Side-chain swaps in a minibinder against a MafI family immunity protein

How does a binder cover a surface that mixes oily side chains with charged ones? Burying hydrocarbon is favorable, but stripping water from a carboxylate is costly. This site on a MafI family immunity protein from Bifidobacteriaceae sets the two side by side, mostly on helices.

Target sequence: MDIMKLCYEMAEKLRPYGEPYMSEFSKDFVNSAIRAGEPSVAIDAYLVEAWLHKSAPKELLIEAYNLLEPYECGDIHDDIADDLGVPRKVHSPDE

Starting binder, 63 residues: SNVDLEGLTPEEALAKVRRKMFRYVAMGMLAIRMGRATEEMKEEFIRQVEEYLEMMDELEAQI

This is the structural model for those sequences.
């Protein structure tokens, strides 16, 4: 399975759980990112909103978190991982 | 921060800058959303986004 295809599919799966909580600017930015070939930006934004609002099943959030690259993850994503009960993604060392 | 464009065609460079811009904006918006951005960080965020947009405009003109 192509990882990019999985990311587009996850972005659409998450949209109903995250998009309703976003400003018009954030919705437009995320849709622009999808159109520009950056679906992980949408996954990230929707995942955070869905997590904050507890709008989505835990299993779906775990799937979404697993599709993010380590360099896309910061302190809030570590909190999400802890809450979901999965290992934090290791940020890329220079190795 | 730095975007290394050495050796890239204008199309490749545009794609790389666009990716960096989208990810930078996503991170900055998240920091603001969570109340973790100081006023100084917000000012730097805006300046950097403007820089990315200018780079993209210049690269698009080469295509």
């Amino acid at each position: 399975m192509d990882i990019m295809k999985l990311c587009y599919e996850m972005a659409e799966k998450l949209r109903p759980y995250g998009e309703p909580y976003m400003s018009e600017f954030s919705k437009d930015f995320v849709n622009s990112a999808i159109r520009a070939g950056e679906p992980s930006v949408a996954i990230d934004a929707y995942l955070v909103e869905a997590w904050l609002h507890k709008s989505a099943p835990k299993e779906l959030l775990i799937e979404a978190y697993n599709l993010l690259e380590p360099y896309e993850c910061g302190d809030i994503h570590d909190d999400i991982a802890d809450d979901l009960g999965v290992p934090r993604k290791v940020h890329s060392p220079d190795e | 921060s730095n975007v290394d464009l050495e050796g890239l065609t204008p199309e490749e460079a545009l794609a790389k800058v666009r990716r960096k811009m989208f990810r930078y904006v996503a991170m900055g918006m998240l920091a603001i959303r969570m109340g973790r951005a100081t006023e100084e960080m917000k000012e730097e965020f805006i300046r950097q986004v403007e820089e990315y947009l200018e780079m993209m405009d210049e690269l698009e003109a080469q295509i």

All structures and binding outcomes here are computed, and none is measured.

The binder presents its first helix to the site. Its F22, V25 and M29 gather around target F29, while its L30 and M34 cover target V48, L52 and I76. Binder R19, R23, R33 and the loop residue R36 pair with target E38, E72, E49 and D79, respectively.

The predicted effect of L8→M with A31→L is binding comparable to the start. Neither binder position, 8 in a loop or 31 on the first helix, holds a steady target contact before or after. Neither swap is kept.

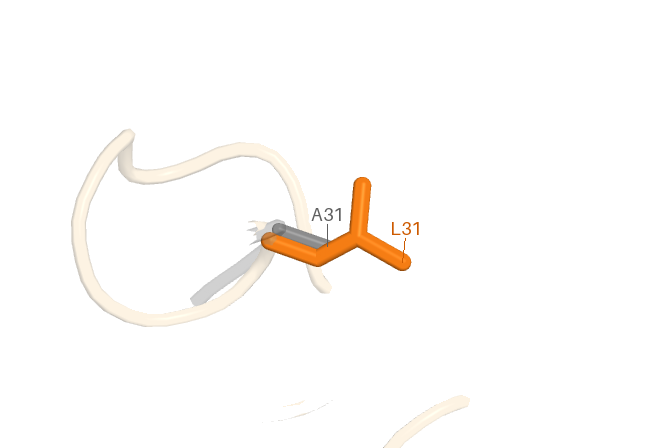
A31→L, with the old side chain gray and the new one orange; target residues, blue in close-ups, are too distant to appear here. Dashes in these pictures mark polar contacts in a single prediction; a bond that most other predictions lack is treated as absent in the text.

Computationally, the binder carrying R36→L binds less well than the start. Leucine cannot replace the salt bridge to target D79, a likely cause, though the mutant has no reliable pose to inspect. R36 stays.

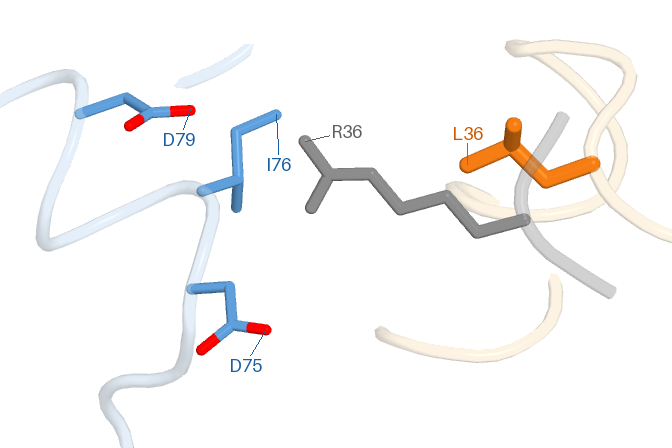
R36→L beside target D75, I76 and D79.

The mutant with A26→F and A31→K is predicted to bind better and becomes the best design so far. On the first helix, binder A26 only grazes target F29 and V41, whereas the phenyl ring rests against F29, D44 and A45. Binder K31 finds no steady partner, and binder M27 gains contact with target H77. The credit cannot be divided between the swaps.

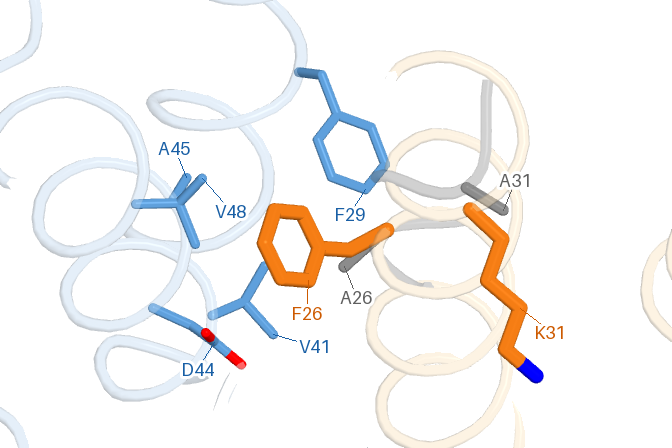
A26→F and A31→K with target F29, V41, D44, A45 and V48.

The R23→Y mutant's modelled binding falls far below the best design so far. Binder R23 lies against target V41 and pairs with D44 and E72. A rigid, neutral ring presumably suits these acids poorly, and no dependable pose emerges.

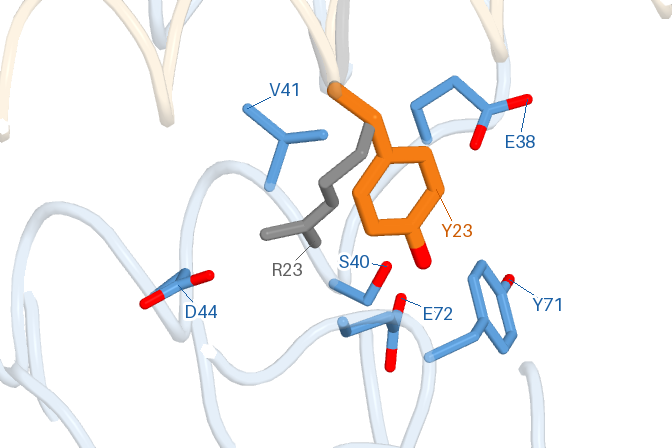
R23→Y laid onto the earlier design's pose, near target V41, D44 and E72.

The computed effect of F26→G is improved binding, and glycine is carried forward. It only brushes target F29 and V41, but binder M29 gains target S26, and binder L30 trades target I76 for D44. Removing the side chain may let the helix settle more favorably. The ring's extra contacts are evidently dispensable.

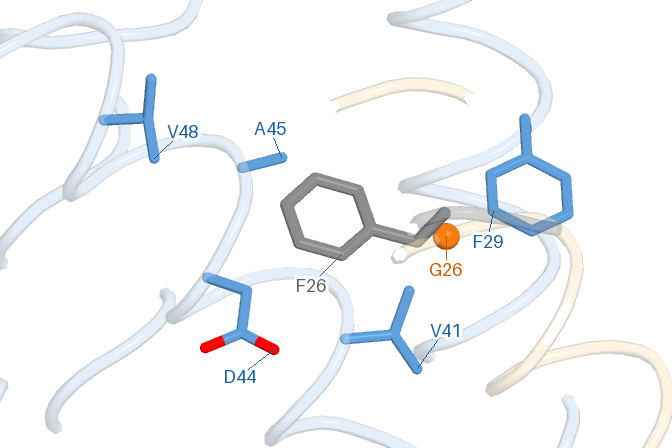
F26→G among target F29, V41, D44, A45 and V48.

Computationally, the binder carrying R18→K and K31→Q compares unfavorably with the best design so far. Binder position 18 loses a glancing contact with target A36, position 31 loses its faint reach to target D94 and E95, and binder M29 leaves target F25. A positive charge near those acids may help, but neither swap is tested alone. Both are dropped.

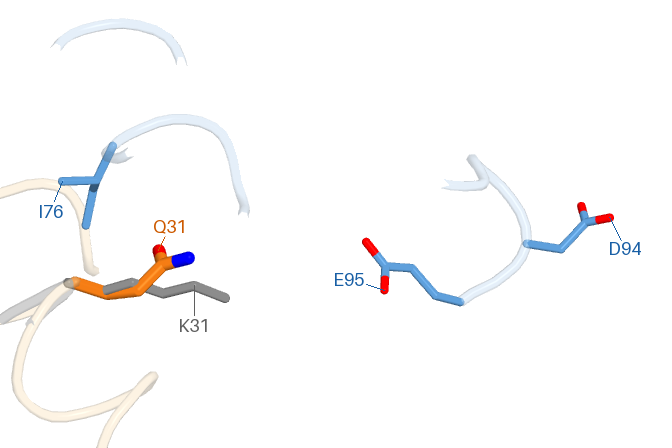
K31→Q near target I76, D94 and E95.

The mutant with G26→N and R36→M is expected to bind far worse, and its placement is uncertain. Methionine cannot reproduce binder R36's salt bridge to target D79, and asparagine puts a polar group where glycine sits near target F29 and V41. Either could contribute.

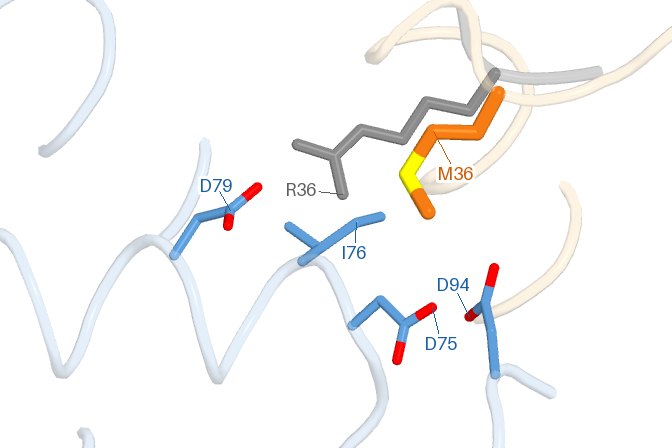
R36→M laid onto the earlier design's pose, near target D75, I76, D79 and D94.

With F22→S and R23→H, predicted binding greatly underperforms the best design so far, with no trustworthy pose. Binder F22 covers target F29, S32, A33 and A36, while binder R23 pairs with target E38 and E72 and hydrogen-bonds to Y71. Serine is probably too small for the first job, and histidine too short and weakly charged for the second, though their effects are not separated.

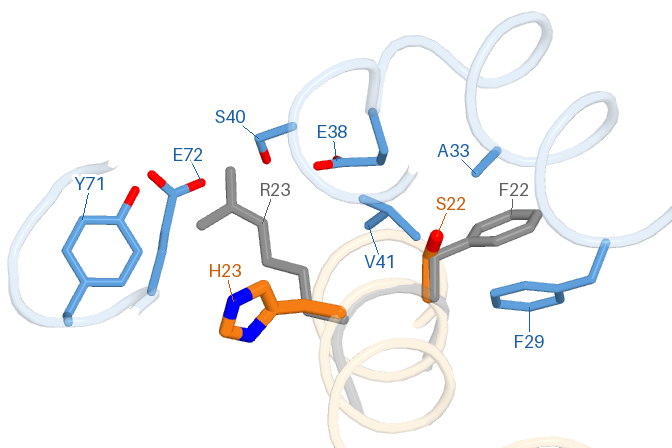
F22→S and R23→H laid onto the earlier design's pose, near target F29, A33, E38, Y71 and E72.

The modelled effect of F22→Y is binding on a par with the best design so far. Tyrosine keeps the ring's contacts, reaches target E38 and hydrogen-bonds to target S32. The new bond may only repay the cost of taking the hydroxyl out of water. The swap is not adopted here.

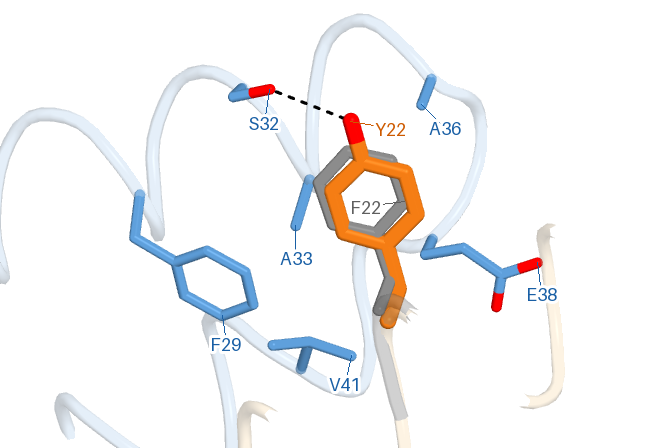
F22→Y against target F29, S32, A33, A36 and E38.

Computationally, the binder carrying R23→N binds less well than the best design so far. Short, neutral asparagine only skims target E38, Y71 and E72. Losing arginine's salt bridges and hydrogen bond likely explains the drop.

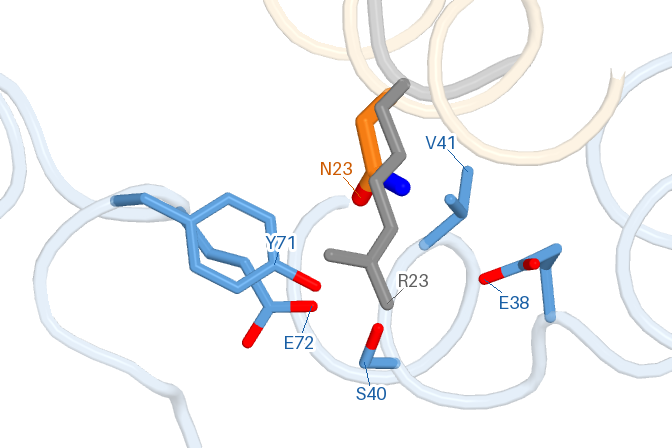
R23→N near target E38, S40, V41, Y71 and E72.

The mutant with R19→K and F22→Q is predicted to bind far worse and cannot be placed reliably. Lysine keeps the charge facing target E38 but changes its reach and geometry, while glutamine removes the ring lying on target F29. The blame could belong to either or both.

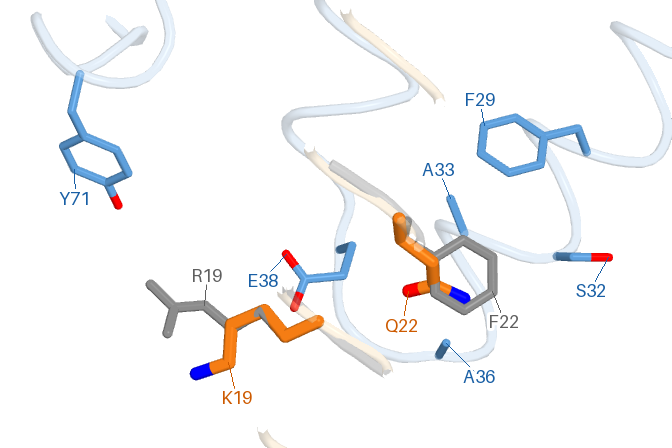
R19→K and F22→Q laid onto the earlier design's pose, near target F29, S32, A33, A36 and E38.

The R23→I mutant's computed binding trails the best design so far by a wide margin, with no settled pose. Isoleucine offers neither a charge for target E38 and E72 nor a hydrogen bond for Y71. As with the other swaps here, the loss suggests a need for a long, positive side chain.

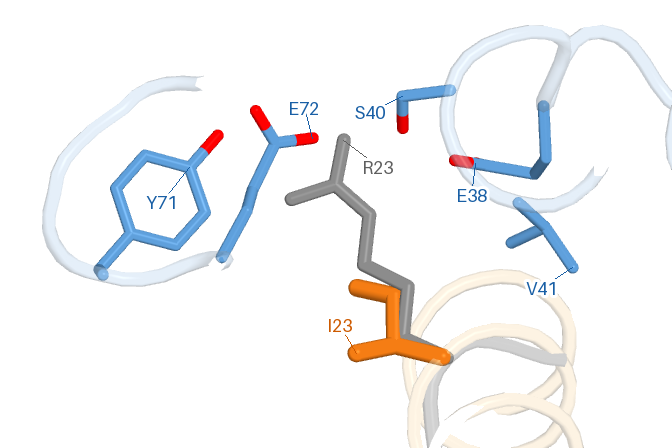
R23→I laid onto the earlier design's pose, near target E38, V41, Y71 and E72.

The predicted effect of R33→H is sharply reduced binding. Histidine still touches target E49 and hydrogen-bonds to it, but the salt bridge is gone. Contact alone seems a poor substitute for charge pairing, and R33 stays.

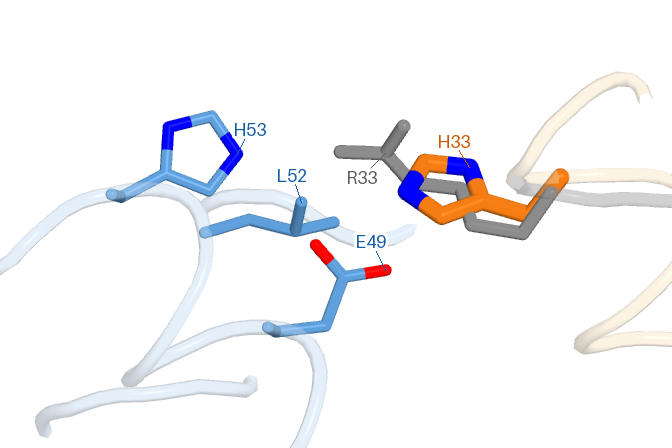
R33→H beside target E49, L52 and H53.

Computationally, the binder carrying M34→L compares favorably with the best design so far and replaces it. Near the end of the first helix, leucine keeps methionine's contacts with target W51, L52 and I76 and adds V48. Its branched, less flexible shape probably fits this oily patch more snugly.

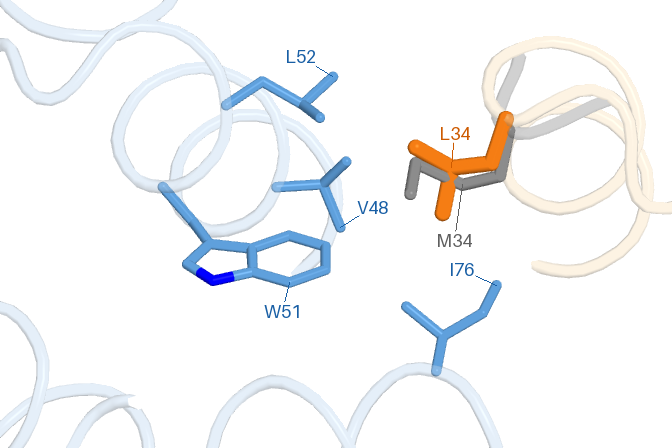
M34→L against target V48, W51, L52 and I76.

The R19→Y mutant is expected to bind far worse and yields no convincing pose. Binder R19 both lies along target E38 and forms a salt bridge with it. Tyrosine supplies bulk without the charge, which presumably falls short, so R19 stays.

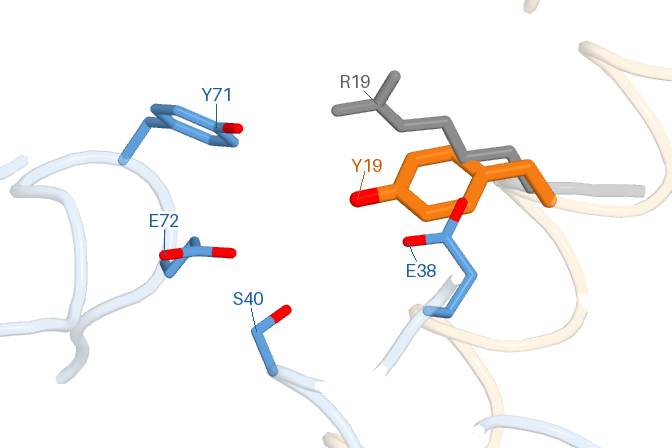
R19→Y laid onto the earlier design's pose, near target E38, S40, Y71 and E72.

The M27→K mutant's modelled binding parallels the best design so far. This first-helix position gives up target H77 to touch E72 and hydrogen-bond to the Y71 backbone, while binder R23 loses its salt bridge to target E72. Gains and losses may cancel, and M27 is retained.

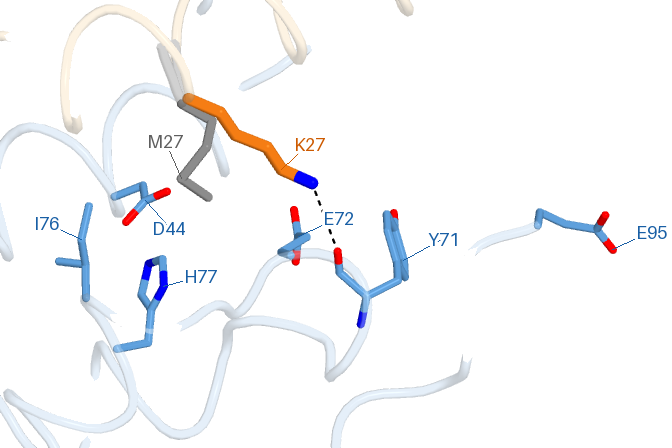
M27→K near target Y71, E72, I76 and H77.

The computed effect of L14→F with F22→Y is improved binding, and both are kept. Binder Y22 again adds contact with target E38 and a hydrogen bond to S32. Binder position 14, earlier on the same helix, has no steady target contact with either side chain. Since F22→Y alone makes little difference in an earlier design, the contacts do not explain this gain.

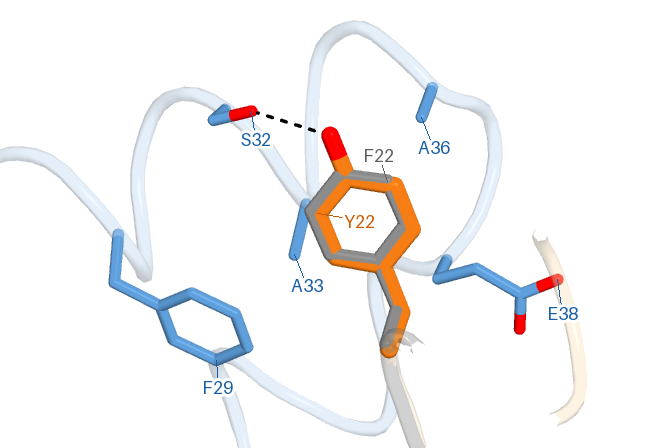
F22→Y against target F29, S32, A33, A36 and E38.

That mutant is the best overall, differing from the start by L14→F, F22→Y, A26→G, A31→K and M34→L. It is predicted to bind far better than the start, with a confidently modelled interface.

Final sequence: SNVDLEGLTPEEAFAKVRRKMYRYVGMGMLKIRLGRATEEMKEEFIRQVEEYLEMMDELEAQI

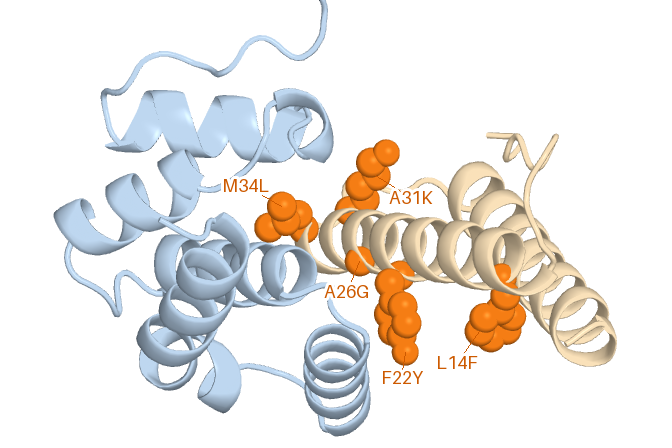
The final complex, with the target pale blue, the binder pale orange and the side chains that differ from the start as orange spheres.

The predictions favor a helix with a hydrophobic face bordered by arginines. On the binder, that means an aromatic ring at 22, joined by V25 and M29, around target F29; M27 against target H77; L30 against target D44 and V48; and leucine in preference to methionine at 34, against target V48, W51, L52 and I76. Glycine is favored over phenylalanine at binder position 26. Binder F14 and K31 accompany gains, but their own contributions are unresolved.

Around that face, the predictions favor binder arginines at 19, 23, 33 and 36, meeting target E38, E72, E49 and D79. The main thing to avoid is trading one for a neutral side chain, whether oily, aromatic or polar. Small or polar replacements for the ring at 22 also look risky, although they appear only alongside other swaps.